Client: The target is a Streptomyces anti-sigma factor antagonist, and the site is a mostly helical surface mixing leucines and valines with polar and positively charged side chains. How does a nanobody cover the greasy parts without stranding the polar ones?

Target: MDVTAGRGRCGVGVEAGEVTWVRVRGEMDPVGARTLRRALLEALERPGTREVAVDLRELVFCDSAGLNALLVARLVAVAGGRVLRLVAPGRQVTRLLEITGADCVFTVGDR

Starting nanobody: QVQLVESGGGSVQPGGSLRLSCVVSGYTLSRSTIGWFRQVPGKGLEWVSGIYSPVGFTYYADSVKGRFTISQDNAKNTVYLQMNSLKPEDTAMYYCAAQPVRRGSPNSTPYWGKGTQVTVSS

Structure prediction before any mutation:
């Protein structure tokens, strides 16, 4: 697919299923945060998806915009009777969750 | 027991303004994920704007950025959405939602209002 400098900083991939995986990598920027929010909300609207797992293993930097994408997805997931789960956040992402108090609102695991 | 009541909707011409209010009872908003959503009949729910109250971050969908302002008044337990430069595509039922930020409750059920209609037409 098309590769640009702006798109090289943050990537979002989706693997649909009963558990839909949304994989995030690189460094969050405004385009990446919007892409992530859209992907999460689309996954949560997909018939047949009961859980969205957000793989953060390769996300090396997340900011408040990326946090917003996750928080909006959490609200929509619970409202629709679906599960949102964060997987393998790295050190910087874990720190962001802790300093904002958001660590207490997400289900976080290693797989 | 928890109740969210939206108000302030109505009909305006393009370019006009409205201020929506969401008054909350039975629940204290100070530690919540708060959002405004909108829906056109037959379409999916669209996120519009939100507040992450513990640190005060505010967020906007691209379609409303620069035109809408979300705010929170904890003394009145109320969330506002100031909507300026309204367009026909902003026509929708608007809902407020609040989801607690509490230890041990990662999947707390969000509370929703019943909605207030906004109509923008010539």
């Amino acid at each position: 697919m098309d590769v640009t400098a702006g798109r090289g900083r943050c990537g979002v991939g989706v693997e649909a299923g009963e558990v839909t995986w949304v994989r995030v990598r690189g460094e969050m920027d405004p385009v990446g945060a919007r892409t992530l929010r859209r992907a999460l909300l689309e996954a949560l609207e997909r018939p047949g998806t009961r859980e969205v797992a957000v793989d953060l293993r390769e996300l090396v930097f997340c900011d408040s915009a990326g946090l917003n994408a996750l928080l909006v997805a959490r609200l929509v997931a619970v409202a629709g009777g679906r599960v949102l789960r964060l997987v393998a956040p790295g050190r910087q992402v874990t720190r962001l969750l802790e300093i904002t108090g958001a660590d207490c609102v997400f289900t976080v695991g290693d797989r | 027991q928890v109740q969210l009541v939206e108000s302030g909707g109505g009909s305006v011409q393009p370019g006009g303004s409205l201020r929506l209010s969401c008054v909350v009872s039975g629940y204290t908003l100070s530690r919540s994920t708060i959002g405004w959503f909108r829906q056109v009949p037959g379409k999916g729910l669209e996120w519009v704007s939100g507040i992450y109250s513990p640190v005060g971050f505010t967020y906007y969908a691209d379609s409303v950025k620069g035109r809408f302002t979300i705010s929170q008044d904890n003394a009145k337990n109320t969330v506002y959405l100031q909507m300026n430069s309204l367009k026909p595509e902003d026509t929708a039922m608007y809902y407020c939602a609040a989801q607690p930020v509490r230890r041990g409750s990662p999947n707390s059920t969000p509370y929703w209002g019943k909605g207030t209609q906004v109509t923008v037409s010539s």

Consultant: Every structure and outcome here is computed, not measured. Numbering runs sequentially along each chain, without an antibody scheme, and changes always refer to the binder. Initially, binder framework residues F37, W47 and W112 cover target V72, L75, V76 and A79, flanked by the binding loops CDR2 and CDR3.

Client: Should I prioritize V55T, F57Q, Y59Q and Q99Y together?

Consultant: No, predicted binding falls sharply, with no reliable pose. In CDR2, V55 originally touches target T100, F57 meets target S64, and Y59 lies against target N68. Making all three polar may remove needed packing, but the CDR3 change could also be responsible.

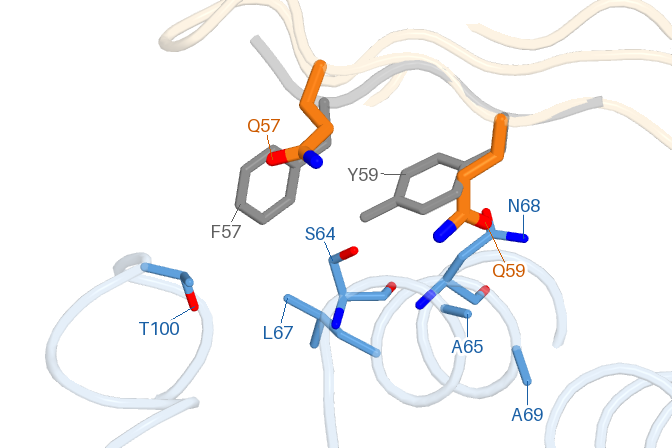
Y59Q and F57Q on the earlier pose near target S64 and N68, with old side chains gray, new ones orange and target residues blue. Each close-up shows one of several predicted models, with close polar atoms joined by dashes; some don't hold up in repeat predictions, and the text doesn't count them.

Client: Does P54Y, F57H, R103W and P106V at least equal the working design?

Consultant: No, it is predicted to fall far short and cannot be placed confidently. Binder P54 and R103 only graze the target beforehand, whereas P106 contacts target R74 and F106. Replacing two prolines may reshape the loops, though no change is isolated.

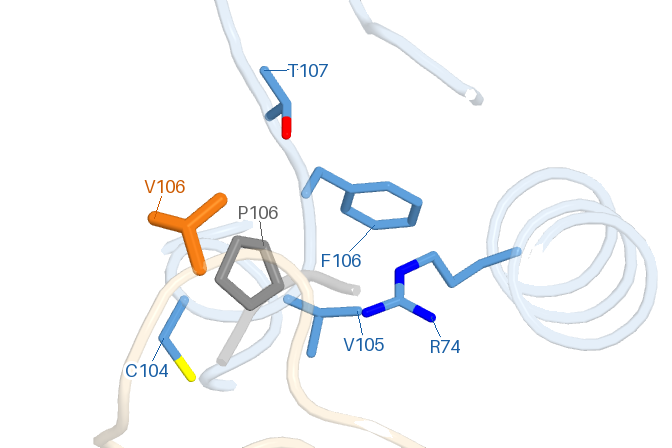
P106V near target R74 and F106.

Client: How does Q99R stack up?

Consultant: Far behind in the prediction, without a dependable pose. Q99, in CDR3, hydrogen-bonds to target R74, so an arginine there plausibly sets two positive charges against each other.

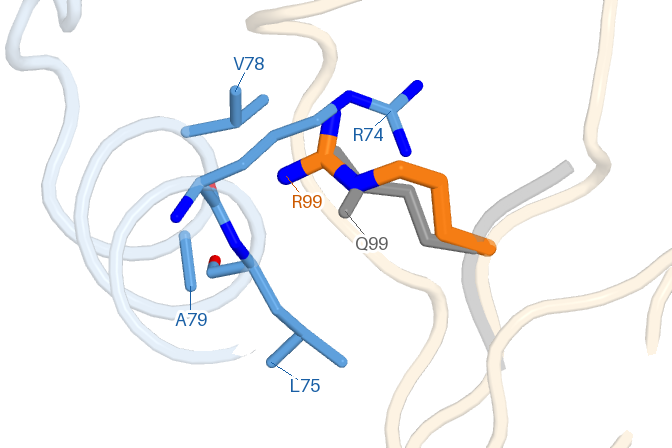
Q99R on the earlier pose near target R74 and L75.

Client: Do Y52N, Y59F, A97V and P106I enhance affinity?

Consultant: No, predicted affinity is greatly diminished, and the pose is uncertain. The set removes binder Y52's ring, which covers target L71, T100 and A102, and Y59's hydroxyl, the likely partner of target S64's backbone. Either loss could matter, as could the CDR3 changes.

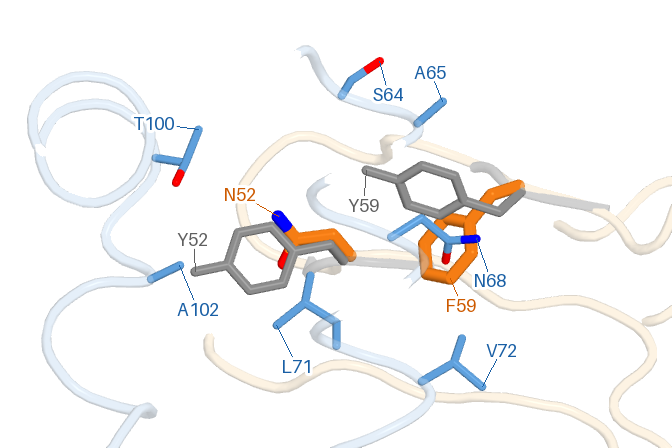
Y59F and Y52N on the earlier pose near target S64, N68 and L71.

Client: If we make S105R, do we lose affinity?

Consultant: No, predicted affinity is kept. This CDR3 serine only brushes target R74 and C104, and the arginine finds no lasting partner. We keep the starting design.

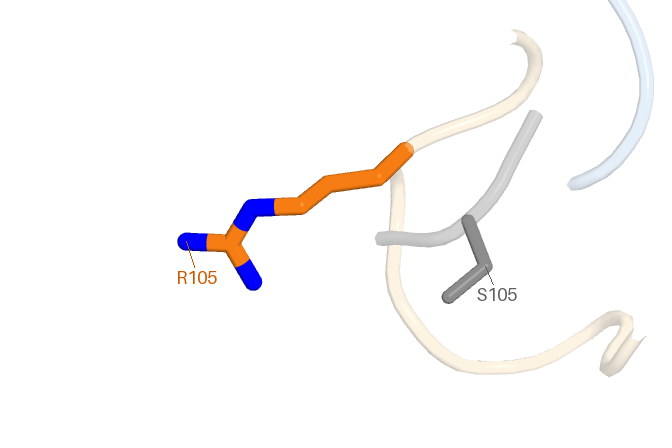
S105R, with no target residue close enough to draw.

Client: Should I prioritize P106R?

Consultant: Yes, predicted binding rises, and this becomes the working design. The arginine keeps proline's contact with target F106, adds V105, and hydrogen-bonds to the backbones of target D103 and C104. Binder S105 takes over the bond to target R74. Unlike proline, arginine has a backbone NH to donate, which probably helps.

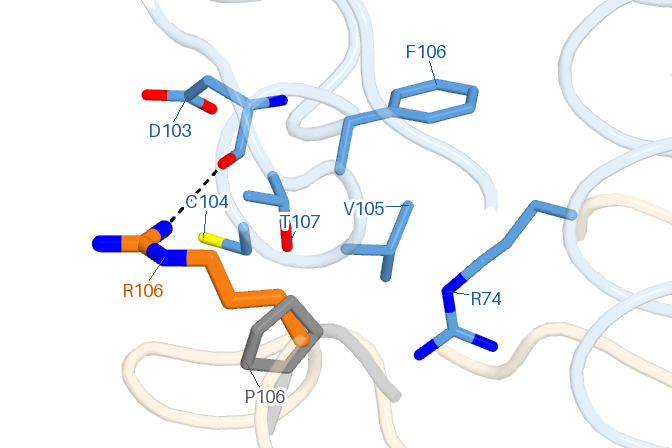
P106R near target D103, C104, V105 and F106.

Client: Does Y52D, V55Y, R102S and R106S clear the new bar?

Consultant: No, it is predicted to fall well short. The pose shifts: binder D52 meets target N68 instead of the L71 patch, Y55 moves to target S64, and S106 holds none of arginine's contacts. Two contact points are disturbed, so blame cannot be assigned.

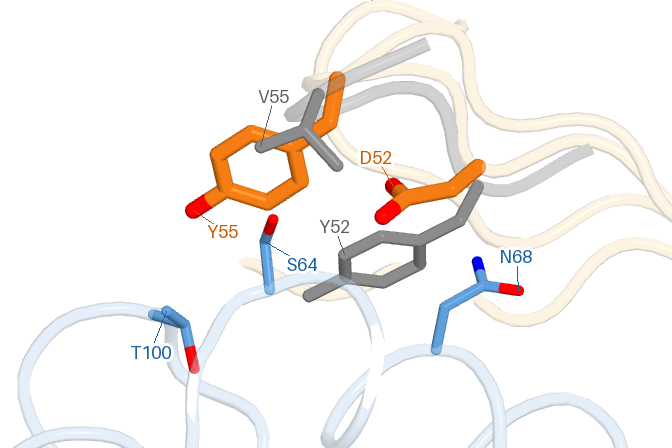
Y52D and V55Y near target S64, N68 and T100, with the old binder laid onto the new pose.

Client: How does F57S, R103L, S105D and R106M compare?

Consultant: Far behind, by prediction, with no trustworthy pose. It removes binder F57's ring from target S64, L67 and N68, and replaces R106. It also strips positive charge from CDR3, though these effects cannot be separated.

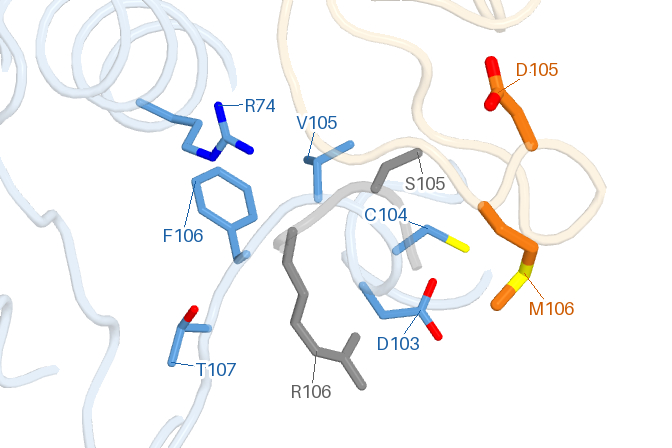
R106M and S105D on the earlier pose near target R74, D103 and C104.

Client: Does R102G improve affinity?

Consultant: No, predicted affinity is diminished. Both residues merely skim target C104, but binder R106 loses its contact with target V105. The effect may be indirect, through CDR3's shape in this design.

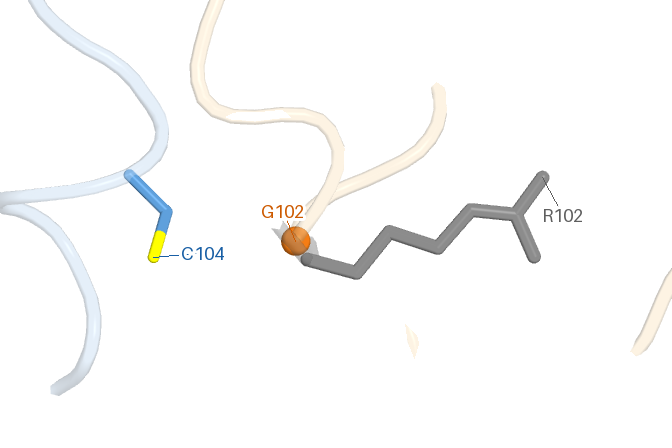
R102G near target C104.

Client: Would R103L cost us affinity?

Consultant: Yes, predicted affinity falls. The arginine hardly reaches target C104, and leucine makes no stable contact. Packing rearranges elsewhere, with binder F37 leaving target A79, but the local contacts do not explain the loss.

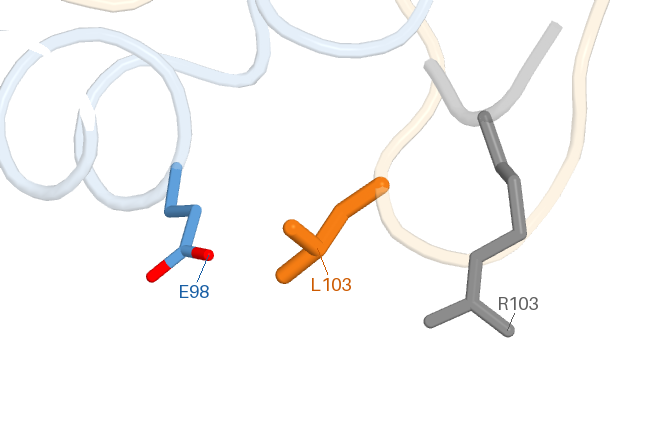
R103L near target E98, with the old binder laid onto the new pose.

Client: Is Y52Q worth prioritizing?

Consultant: No, predicted binding drops steeply. Tyrosine packs against target L71, T100 and A102 and hydrogen-bonds to the backbone there. Glutamine retains none of this, and the pose shifts, suggesting that this patch needs a broad ring.

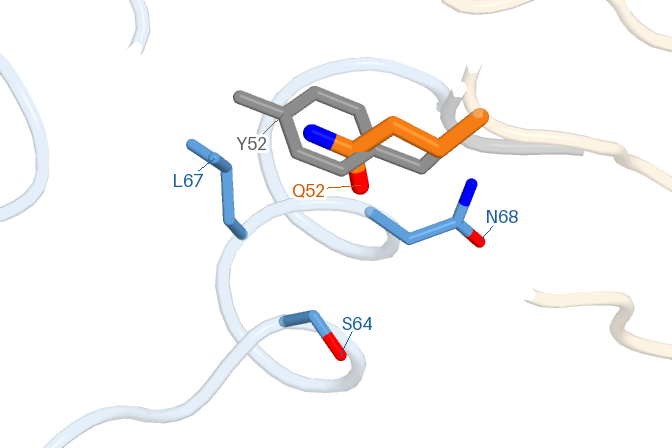
Y52Q near target S64, L67 and N68, with the old binder laid onto the new pose.

Client: Is T33Y at least as good as the working design?

Consultant: Yes, it is predicted to surpass it by a wide margin, so we carry it forward. The CDR1 threonine scarcely reaches target V105. Tyrosine lies across target N68, L71, V72 and L75 and hydrogen-bonds to N68, as the pose adjusts. A ring with a polar tip seems well matched to this mixed helix face.

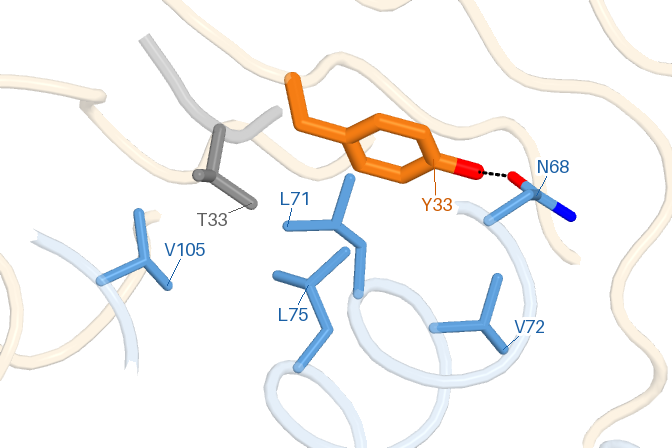
T33Y near target N68, L71, V72 and L75.

Client: How does Y52F, F57I, V101L and R102G stack up?

Consultant: Ahead in the prediction, making it the working design. Binder F52 gives up tyrosine's hydrogen bonds and packs on target L67, N68 and L71, while I57 barely meets target S64. Binder L101 extends valine's contact with target V105 to G101 and A102, and binder G102 bonds backbone to backbone with target G101. No single change earns the credit, and R102G alone was unfavorable earlier.

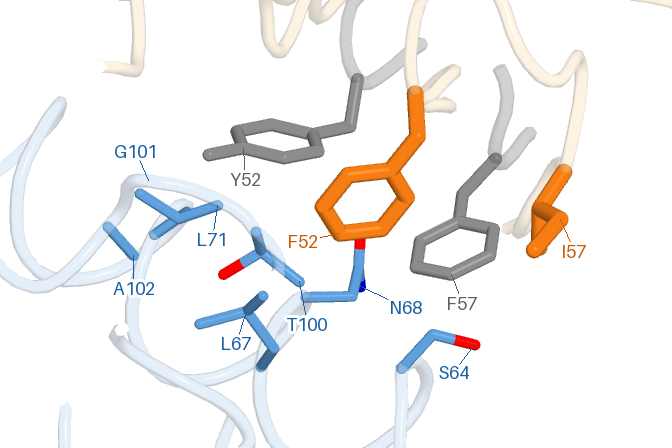
Y52F and F57I near target S64, L67, N68 and L71.

Client: Does L101R enhance affinity?

Consultant: No, predicted affinity is comparable. Leucine's packing on target G101, A102 and V105 gives way to a hydrogen bond with target T100's backbone, apparently an even trade. Leucine stays.

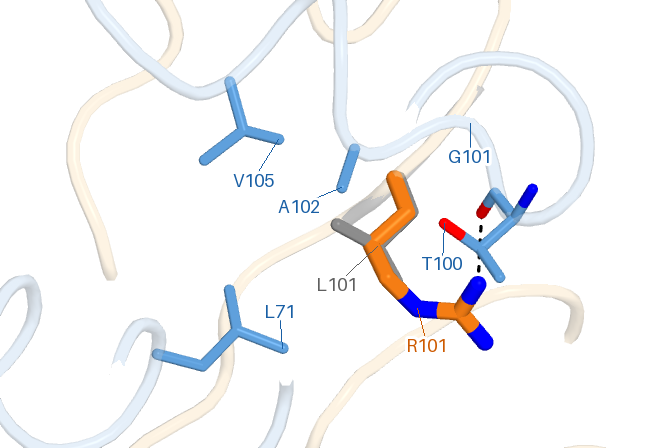
L101R near target T100, G101, A102 and V105.

Client: Do we lose affinity with S108G?

Consultant: No, it is predicted to hold. This CDR3 position bonds to target R74 through its backbone, which glycine also supplies. With nothing gained, serine stays.

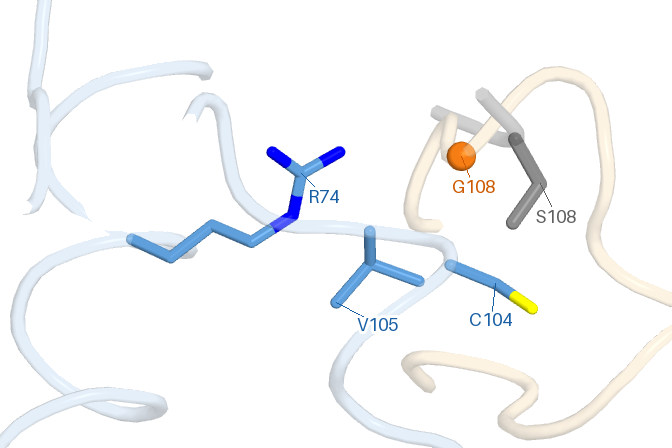
S108G near target R74 and C104.

Client: Should I prioritize G102S?

Consultant: There is no particular reason, as predicted binding is unchanged, so glycine stays. Its bond to target G101 disappears, perhaps offset by binder R31 bonding to target T100's backbone and binder L101 reaching target L71.

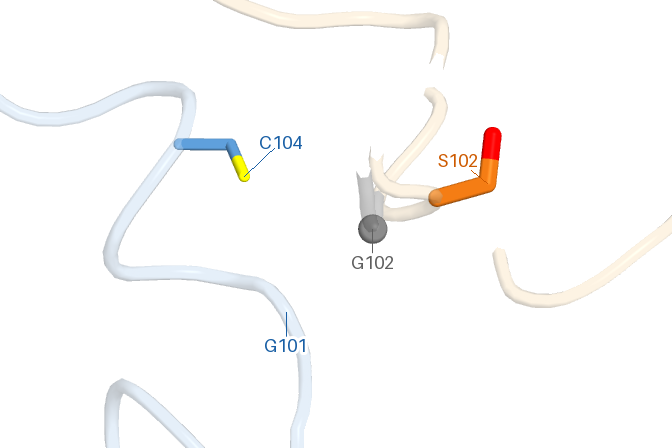
G102S near target G101 and C104.

Client: Does Y59L, Q99Y, L101H and G102H meet the bar?

Consultant: No, it is predicted to fall far below it. Binder L59 keeps tyrosine's packing but loses its hydrogen bonds to target S64 and A65. Binder Y99 gains contacts with target L71 and L75 but drops the bond to R74, and neither histidine holds on firmly. The lost hydrogen bonds may outweigh the new contacts, though nothing isolates the cause.

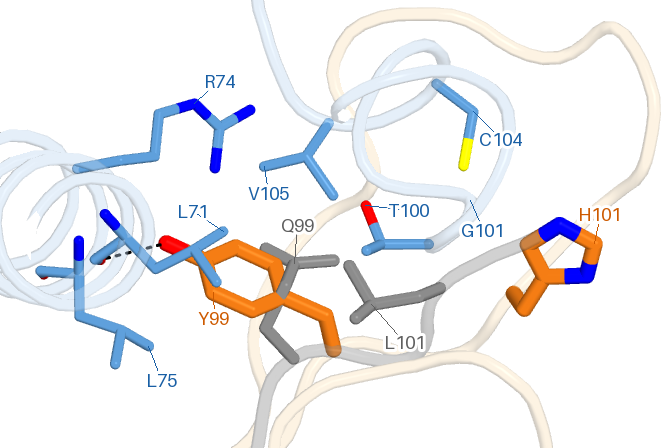
Q99Y and L101H near target L71, R74, L75 and G101.

Client: Where does R31S stand?

Consultant: Roughly level in the prediction, so it is not adopted. Either side chain at this CDR1 position only grazes target T100.

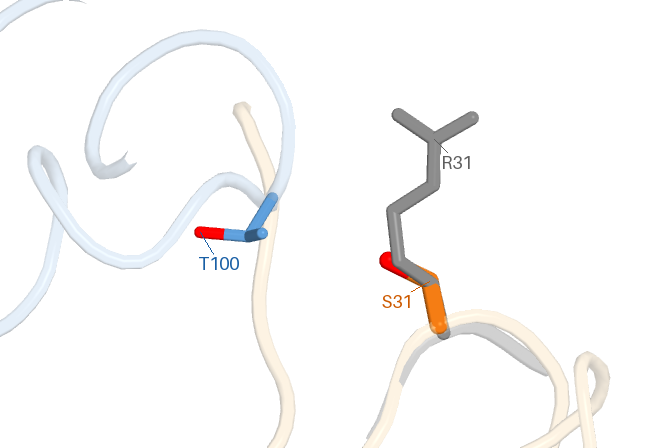
R31S near target T100.

Client: Which design is best overall?

Consultant: The one carrying T33Y, Y52F, F57I, V101L, R102G and P106R. It is predicted to bind far better than the start, with a confidently modelled interface.

Final nanobody: QVQLVESGGGSVQPGGSLRLSCVVSGYTLSRSYIGWFRQVPGKGLEWVSGIFSPVGITYYADSVKGRFTISQDNAKNTVYLQMNSLKPEDTAMYYCAAQPLGRGSRNSTPYWGKGTQVTVSS

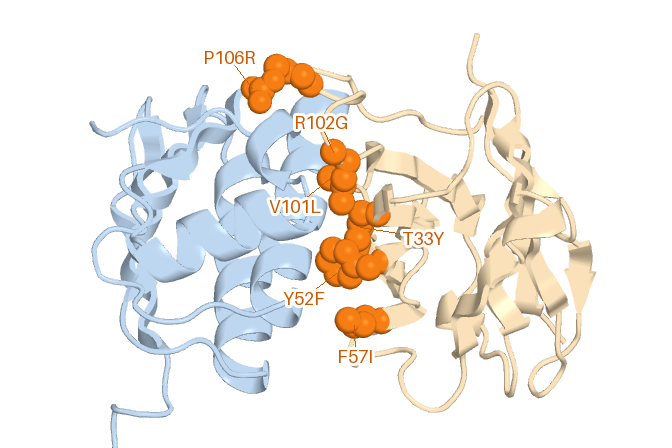
The final complex, with the target pale blue, the binder pale orange and the changed side chains as orange spheres.

Client: So what does this target want from a binder?

Consultant: The predictions favor aromatic cover along the target helix from L67 to A79: binder Y33 in the middle, a ring at 52, and framework F37, W47 and W112. They favor polar partners around it, with binder Y59 bonding to target S64 and A65, Q99 to target R74, and D62 pairing with target R34 and R38.

In CDR3, they favor arginine over proline at 106, keeping R103, and backbone bonds to target R74 and C104. Binder positions 31, 101, 105 and 108 tolerate the single changes tried. The predictions argue against a positive charge at 99, trading the ring at 52 for a smaller polar side chain, and, less certainly, removing Y59's hydroxyl.